The target, UPF0102 protein EPN81_02375 from the Patescibacteria group, has the sequence: MDDRRRFGNAGEQLAAEFLQSQGLRVIERQYKKTFGEIDLICQDGDEVVFVEVKSRSTFAFGYPEDSVTPQKIRHILRVAQGYLLETKQAHLPWRIDVLAIEFQEAPPKITHIKNIDIPERFW

The starting binder, a 123-residue nanobody, has the sequence: QVQLQESGGGLVQPGGSLRLSCAASGDFLSLVLMGWYRQAPGHQRELVAVKTRGDLELYTESVKGRFTISRDNARKMVYLQMNSLKPEDTAVYYCNAFRFRPGGAEEPIADYWGQGTQVTVSS

Predicted structure:
Amino acid sequence: MDDRRRFGNAGEQLAAEFLQSQGLRVIERQYKKTFGEIDLICQDGDEVVFVEVKSRSTFAFGYPEDSVTPQKIRHILRVAQGYLLETKQAHLPWRIDVLAIEFQEAPPKITHIKNIDIPERFW
Amino acid sequence: QVQLQESGGGLVQPGGSLRLSCAASGDFLSLVLMGWYRQAPGHQRELVAVKTRGDLELYTESVKGRFTISRDNARKMVYLQMNSLKPEDTAVYYCNAFRFRPGGAEEPIADYWGQGTQVTVSS
Repeated sequence: MDDRRRFGNAGEQLAAEFLQSQGLRVIERQYKKTFGEIDLICQDGDEVVFVEVKSRSTFAFGYPEDSVTPQKIRHILRVAQGYLLETKQAHLPWRIDVLAIEFQEAPPKITHIKNIDIPERFW
Repeated sequence: QVQLQESGGGLVQPGGSLRLSCAASGDFLSLVLMGWYRQAPGHQRELVAVKTRGDLELYTESVKGRFTISRDNARKMVYLQMNSLKPEDTAVYYCNAFRFRPGGAEEPIADYWGQGTQVTVSS
């Protein structure tokens, strides 16, 4: 089966290939629930990594991580926790990363923000 | 090592069509993304279209619905079919490709460029 057919867009496939080149193993793509989705789920050693991929043509008012809304963070967190429970990995370290890809430049600019801060009110 | 050679540029009337070709020599399968950028006189180089080795595409907004990128792995070719051409599409078109170097590399991206092919759309 060609897993590349499961990516939502070119940015998501490029993100997966970049993360693999950096030593992560991609486990799931477009992991969806009725209340949200996670673009990529990876393994970095024992750590489960949930990745939000942002593909942008411009950054008018901020950095790539600034485009992830509080509602989106809340949805990612809920899906991530459900995944960890379903796969019996809740005892393992885990994090949420943002990978921003800007295609206006060549080669594309890739920004990897590891382990984004989750405001206390979402816990 | 990869070398890229463009062809297919030329003079065309508004509303006309052209097909650009980019021949790759060397390790074609290592190229994670291939595509086209263009530069008009007095302007910065801009994205036109890119295609992943997994068949996912991204187009700049001004060419959506008019241009189609395709990739032929067997022939080591990338094409840009340009329909409904406008004077604003006049530019030098560059083939571009890149791969990721393995983790720990000082420069994580190895990119390659062709020399460009002129497209002129005259009213």

Residues are numbered sequentially along each chain, not by an antibody scheme. The site on the target combines a helical face, running from Asp3 to Gln22, with a loop from Phe103 to Pro108 and the strand residue Ile110. All structures and outcomes here are computed, and real binding may differ. Each candidate is made from the best design so far, the incumbent, and compared with it.

## Candidate 1: positions 56 and 103

With Leu56 to Ile in CDR2 and Gly103 to Pro in CDR3, computed binding goes down. Ile56 keeps the target's Asn9 and Ala10 but trades Phe7 for Gln13. Pro103 rests against the target's Ser21 and Gln22, without the backbone hydrogen bond that glycine makes to Ser21. Proline may constrain the loop unfavorably, although this pair does not separate the two effects.

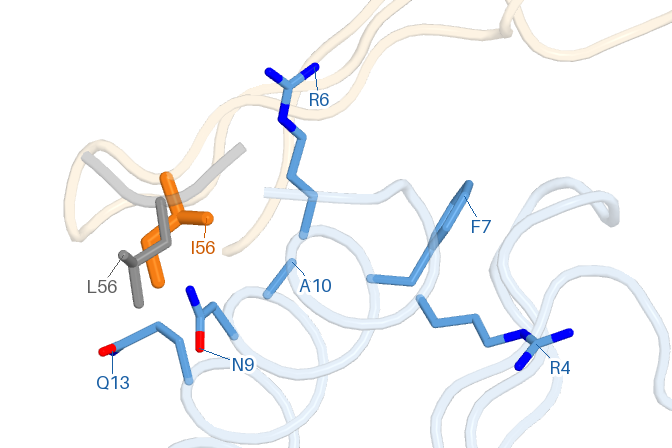
Leu56 to Ile near the target's Phe7, Asn9, Ala10 and Gln13, with the old side chain gray, the new one orange and target residues blue. Each close-up shows one of several predicted models, with close polar atoms joined by dashes; the description keeps to bonds found in a majority of the models.

## Candidate 2: positions 56 and 103

Leu56 to Met with Gly103 to Leu is predicted to be tolerated, with no clear gain. Met56 likewise exchanges the target's Phe7 for Gln13, while Leu103 gives up the Ser21 hydrogen bond and lies against Gln22. That bond therefore seems dispensable, at least in this combination. The starting design remains the incumbent.

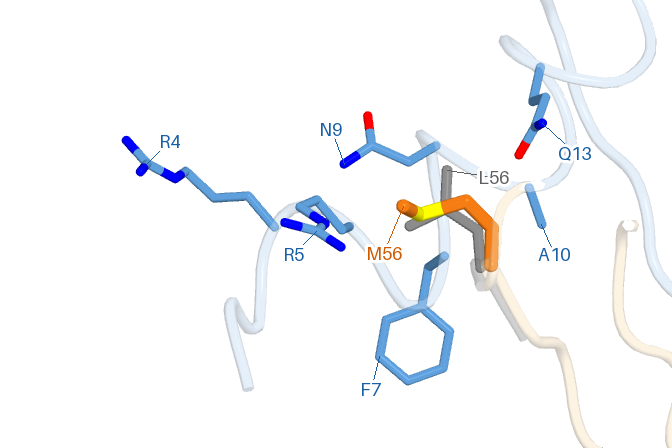
Leu56 to Met beside the target's Phe7, Asn9, Ala10 and Gln13.

## Candidate 3: positions 52 and 56

Computed binding goes down when CDR2 takes Thr52 to Tyr and Leu56 to His. Tyr52 reaches the target's Leu14 and Phe103 but loses threonine's hydrogen bond to Gln13, and His56 sits against Asn9, Ala10 and Gln13. The binder's Leu33 and Val50 both lose contact with Phe103, so the tyrosine ring may displace existing packing.

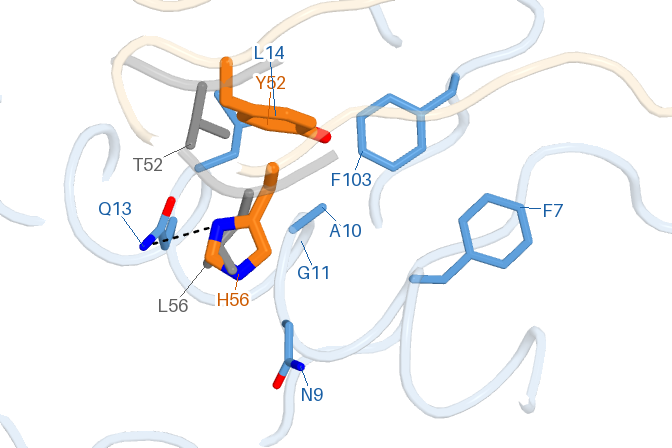
Thr52 to Tyr and Leu56 to His among the target's Asn9, Ala10, Gln13, Leu14 and Phe103.

## Candidate 4: position 32

Val32 to Arg, in CDR1, is predicted to be severely damaging. Valine fits against the target's Leu14 and Glu17, whereas the arginine variant cannot be placed on the target with confidence. Although Glu17 offers an opposite charge, the space probably cannot hold so long a side chain.

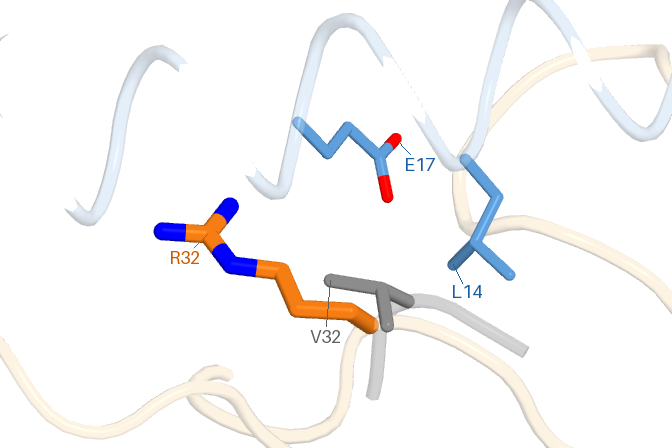
Val32 to Arg with the target's Leu14 and Glu17.

## Candidate 5: positions 56 and 98

Pairing Leu56 to Ile with Phe98 to Thr, in CDR3, is predicted to be advantageous. Ile56 covers the target's Asn9 and Ala10. Of phenylalanine's partners on the target, Leu14, Pro107 and Pro108, Thr98 retains only the last. The binder's Leu33 now meets Leu14, and its Arg101 gains a backbone hydrogen bond to the target's Gln22. Removing the ring may let the surfaces settle together, but neither mutation is tested alone. Both enter the incumbent.

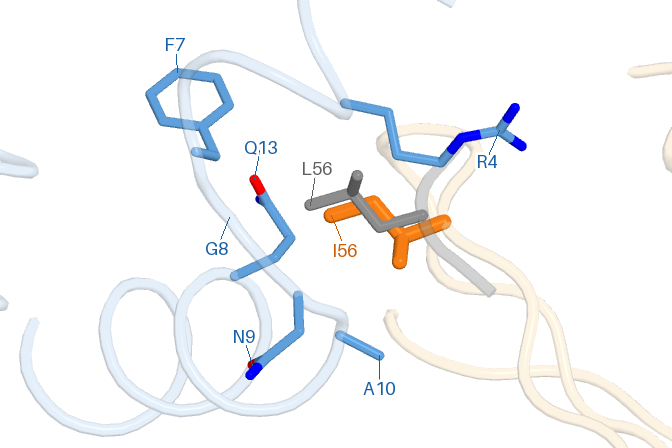
Leu56 to Ile near the target's Phe7, Asn9, Ala10 and Gln13.

## Candidate 6: positions 53 and 102

Arg53 to His in CDR2 and Pro102 to Tyr in CDR3 send computed binding sharply down. His53 only grazes the target's Gln13 and Glu17, and arginine's salt bridge to Glu17 disappears. Tyr102 leans on the target's Ser21, which proline scarcely reaches. A poorly fitting ring at 53 or the loss of proline's hold on the loop could be responsible.

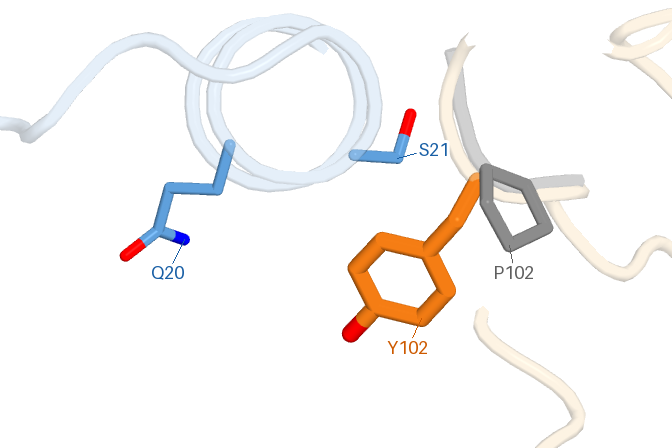
Pro102 to Tyr beside the target's Gln20 and Ser21.

## Candidate 7: position 103

On its own, Gly103 to Pro is predicted to be damaging. The backbone hydrogen bond to the target's Ser21 gives way to a contact with Gln22. Since leucine also loses this bond in the tolerated candidate 2, proline's restricted backbone is the likelier cause.

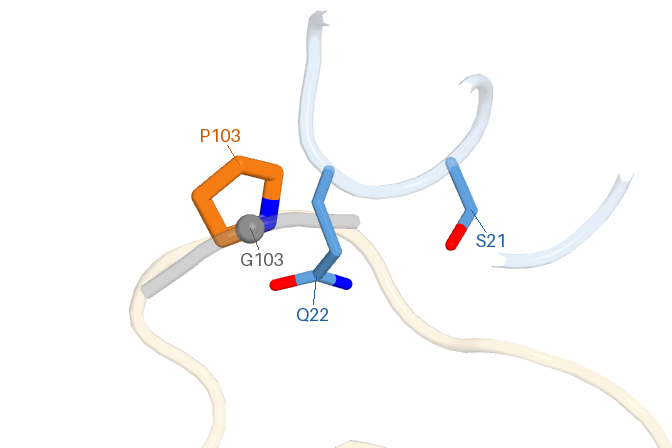
Gly103 to Pro beside the target's Ser21 and Gln22.

## Candidate 8: position 109

Ile109 to Val, in CDR3, leaves computed binding about level. Valine is one carbon smaller but touches the same target residues, Phe18, Pro107 and Ile110, and the binder's own Pro108 gains contact with Phe18. Either branched side chain appears to suit this hydrophobic patch. The incumbent keeps Ile109.

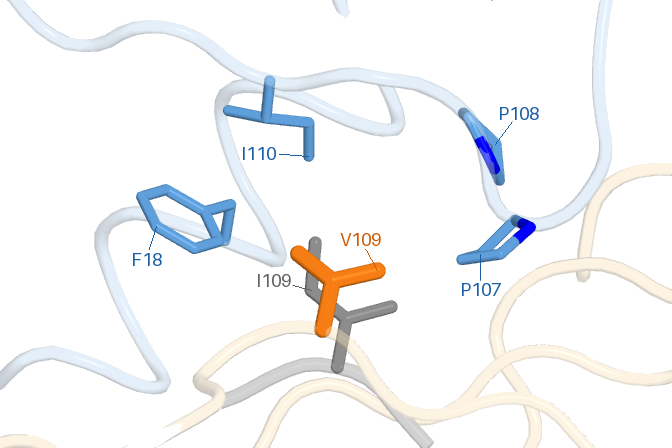
Ile109 to Val among the target's Phe18, Pro107, Pro108 and Ile110.

## Candidate 9: positions 58 and 111

With Leu58 to Ile in CDR2 and Asp111 to Asn in CDR3, computed binding goes up. Ile58 adds the target's Phe7 to leucine's contacts with Ala10 and Phe103. Asn111 stays against the target's Pro107, where a neutral side chain may be easier to bury than a charged one. Either could contribute, and both are carried forward.

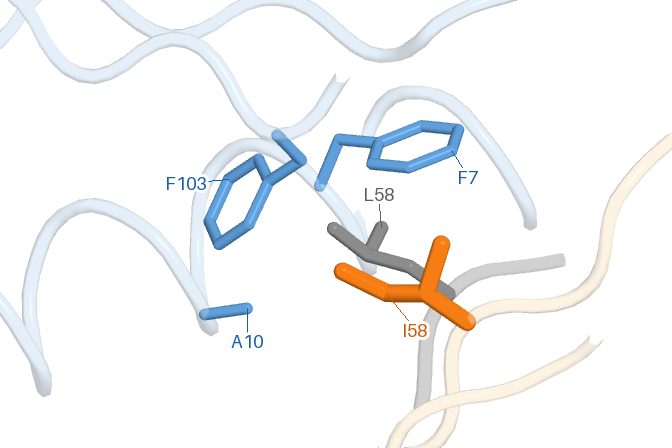
Leu58 to Ile with the target's Phe7, Ala10 and Phe103.

## Candidate 10: position 53

Arg53 to Leu is predicted to be damaging. Leucine cannot form the salt bridge to the target's Glu17 and makes only marginal contact there. A hydrophobic side chain is plausibly a poor match for these polar surroundings.

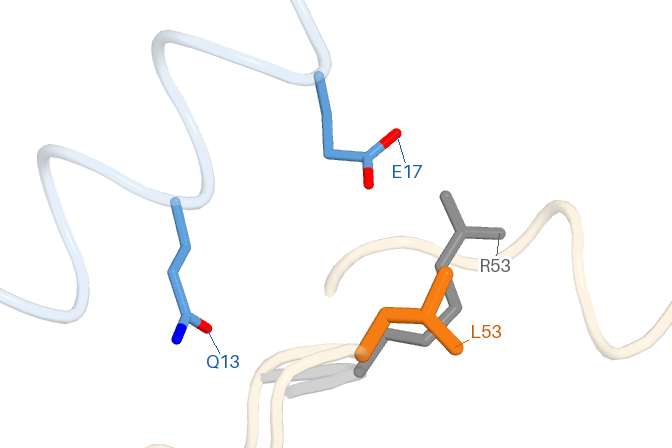
Arg53 to Leu near the target's Gln13 and Glu17.

## Candidate 11: position 53

Arg53 to Ser is predicted to be advantageous. Serine also gives up the salt bridge and only brushes the target's Gln13 and Glu17, so its own contacts do not explain the gain. Elsewhere, the binder's Tyr37 gains a hydrogen bond to the backbone of the target's Gln104, and the binder's Ile58 shifts from Phe103 to Arg6. A small polar residue may permit a better seating that leucine and histidine do not. Ser53 joins the incumbent.

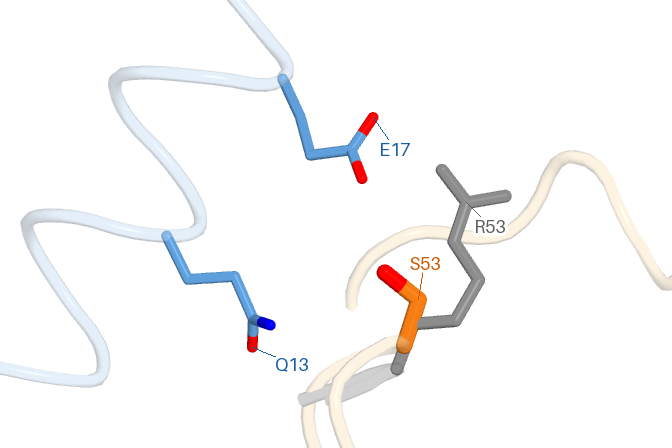
Arg53 to Ser near the target's Gln13 and Glu17.

## Candidate 12: positions 32 and 96

Computed binding goes down steeply with Val32 to His and, at the base of CDR3, Asn96 to Trp. Valine's fit against the target's Leu14 and Glu17 and asparagine's faint contact with Ala106 give way to an uncertain complex. Crowding at 32 would agree with candidate 4, but the bulky tryptophan could also be the cause.

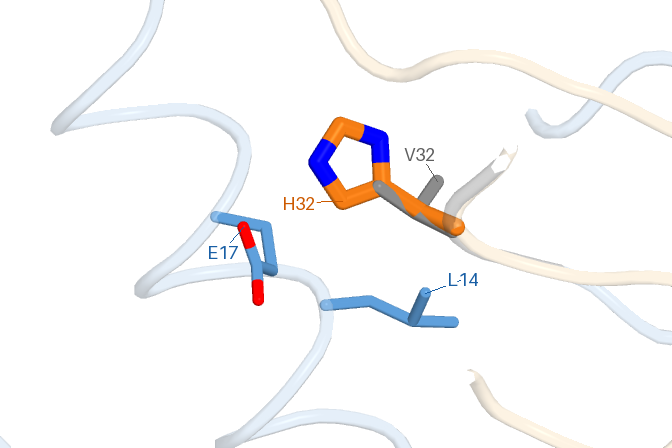
Val32 to His, laid onto the earlier design's pose, with the target's Leu14 and Glu17.

## Candidate 13: position 58

Ile58 to Leu, which restores the starting residue, is predicted to be damaging. Leucine keeps the target's Arg6, Phe7 and Ala10 and even adds Phe103, but the binder's Tyr37 loses its hydrogen bond to the Gln104 backbone. This single mutation supports isoleucine in the present design, perhaps because its shape lets the target loop sit better against the framework.

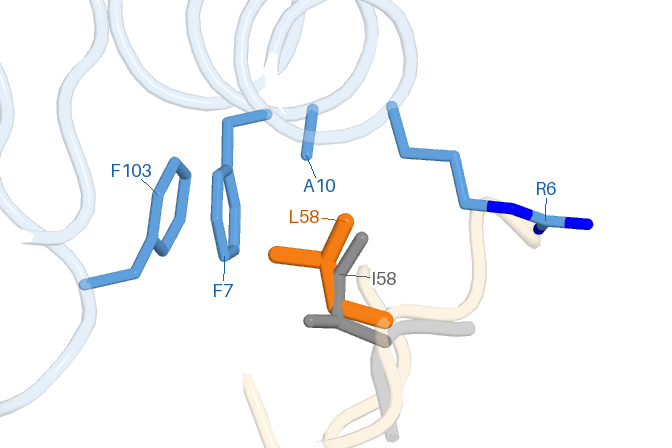
Ile58 to Leu among the target's Arg6, Phe7, Ala10 and Phe103.

## Candidate 14: positions 33 and 54

Leu33 to Tyr in CDR1 with Gly54 to Glu in CDR2 is predicted to be highly damaging. In the incumbent, Leu33 lies against the target's Leu14 and Gly54 just reaches Gln13, but the variant yields no reliable arrangement. Both mutations add bulk, and glutamate also adds charge, so the cause is unresolved.

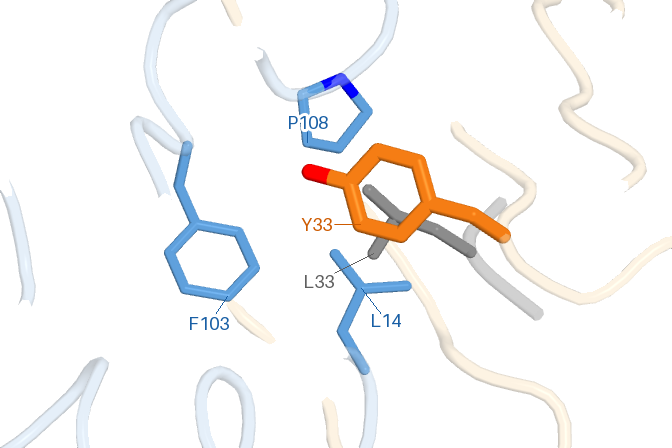
Leu33 to Tyr with the target's Leu14, Phe103 and Pro108.

## Candidate 15: positions 58 and 102

Under Ile58 to Phe and Pro102 to Leu, computed binding goes down. Phe58 keeps the target's Phe7 and reaches Asp3 but leaves Arg6 and Ala10, while Leu102 remains peripheral, near Ser21. The binder's Tyr37 switches its hydrogen bond from the backbone of the target's Gln104 to that of Phe103. The ring may fit the helix less well, though the proline replacement could share the cost.

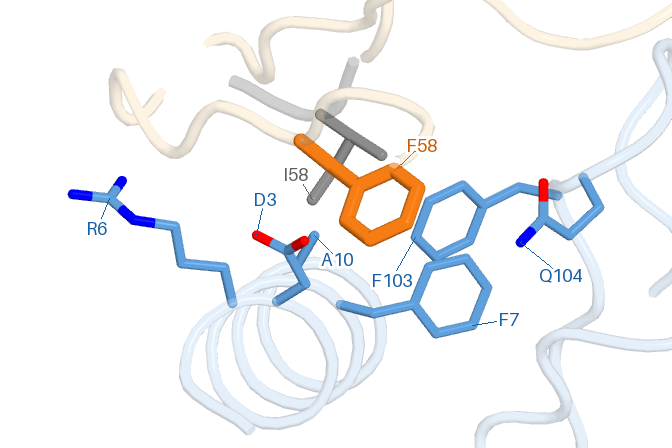
Ile58 to Phe among the target's Asp3, Arg6, Phe7, Ala10, Phe103 and Gln104.

## The final design

The best design is candidate 11, which carries Arg53 to Ser, Leu56 to Ile, Leu58 to Ile, Phe98 to Thr and Asp111 to Asn. Its computed binding is far above that of the start, and its interface is modelled with confidence.

Its sequence is: QVQLQESGGGLVQPGGSLRLSCAASGDFLSLVLMGWYRQAPGHQRELVAVKTSGDIEIYTESVKGRFTISRDNARKMVYLQMNSLKPEDTAVYYCNATRFRPGGAEEPIANYWGQGTQVTVSS

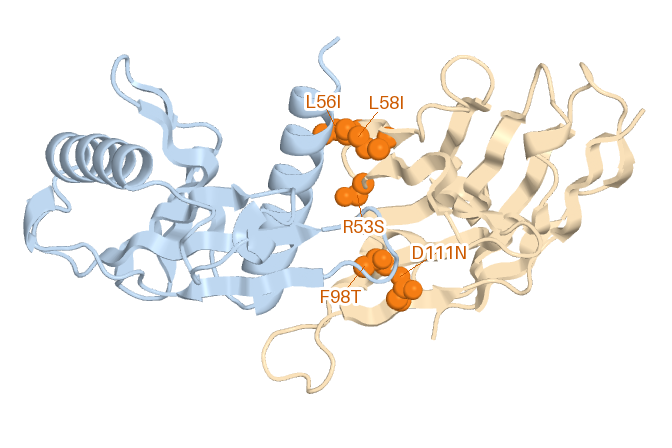
The final complex, with the target pale blue, the binder pale orange and side chains that differ from the start as orange spheres.

## What the predictions favor

Along the target's helical face, the predictions favor compact aliphatic side chains: the binder's Val32 and Leu33 against Leu14, and its Ile56 and Ile58 around Arg6 and Ala10. They also favor small polar residues in CDR2, with Thr52 hydrogen bonding to the target's Gln13 and Ser53 preferred to a salt-bridging arginine.

At the target loop, the framework's Tyr37 and Leu47 engage Gln104, and Trp113 covers Ala106. The binder's Thr98 and Asn111 meet the target's Pro108 and Pro107, though each is favored only as part of a pair. The binder's Phe100 and either Ile or Val at 109 supply hydrophobic contact around the target's Ile110, while its Arg101 and Gly103 make backbone hydrogen bonds to Gln22 and Ser21.

The predictions argue against arginine at binder position 32, leucine at 53 or 58, and proline at 103. Candidates that add a ring at 32, 33, 52, 53, 56, 58, 96 or 102 also fare worse, though always with two mutations at once. Overall, a close fit of modest side chains appears more useful here than added bulk.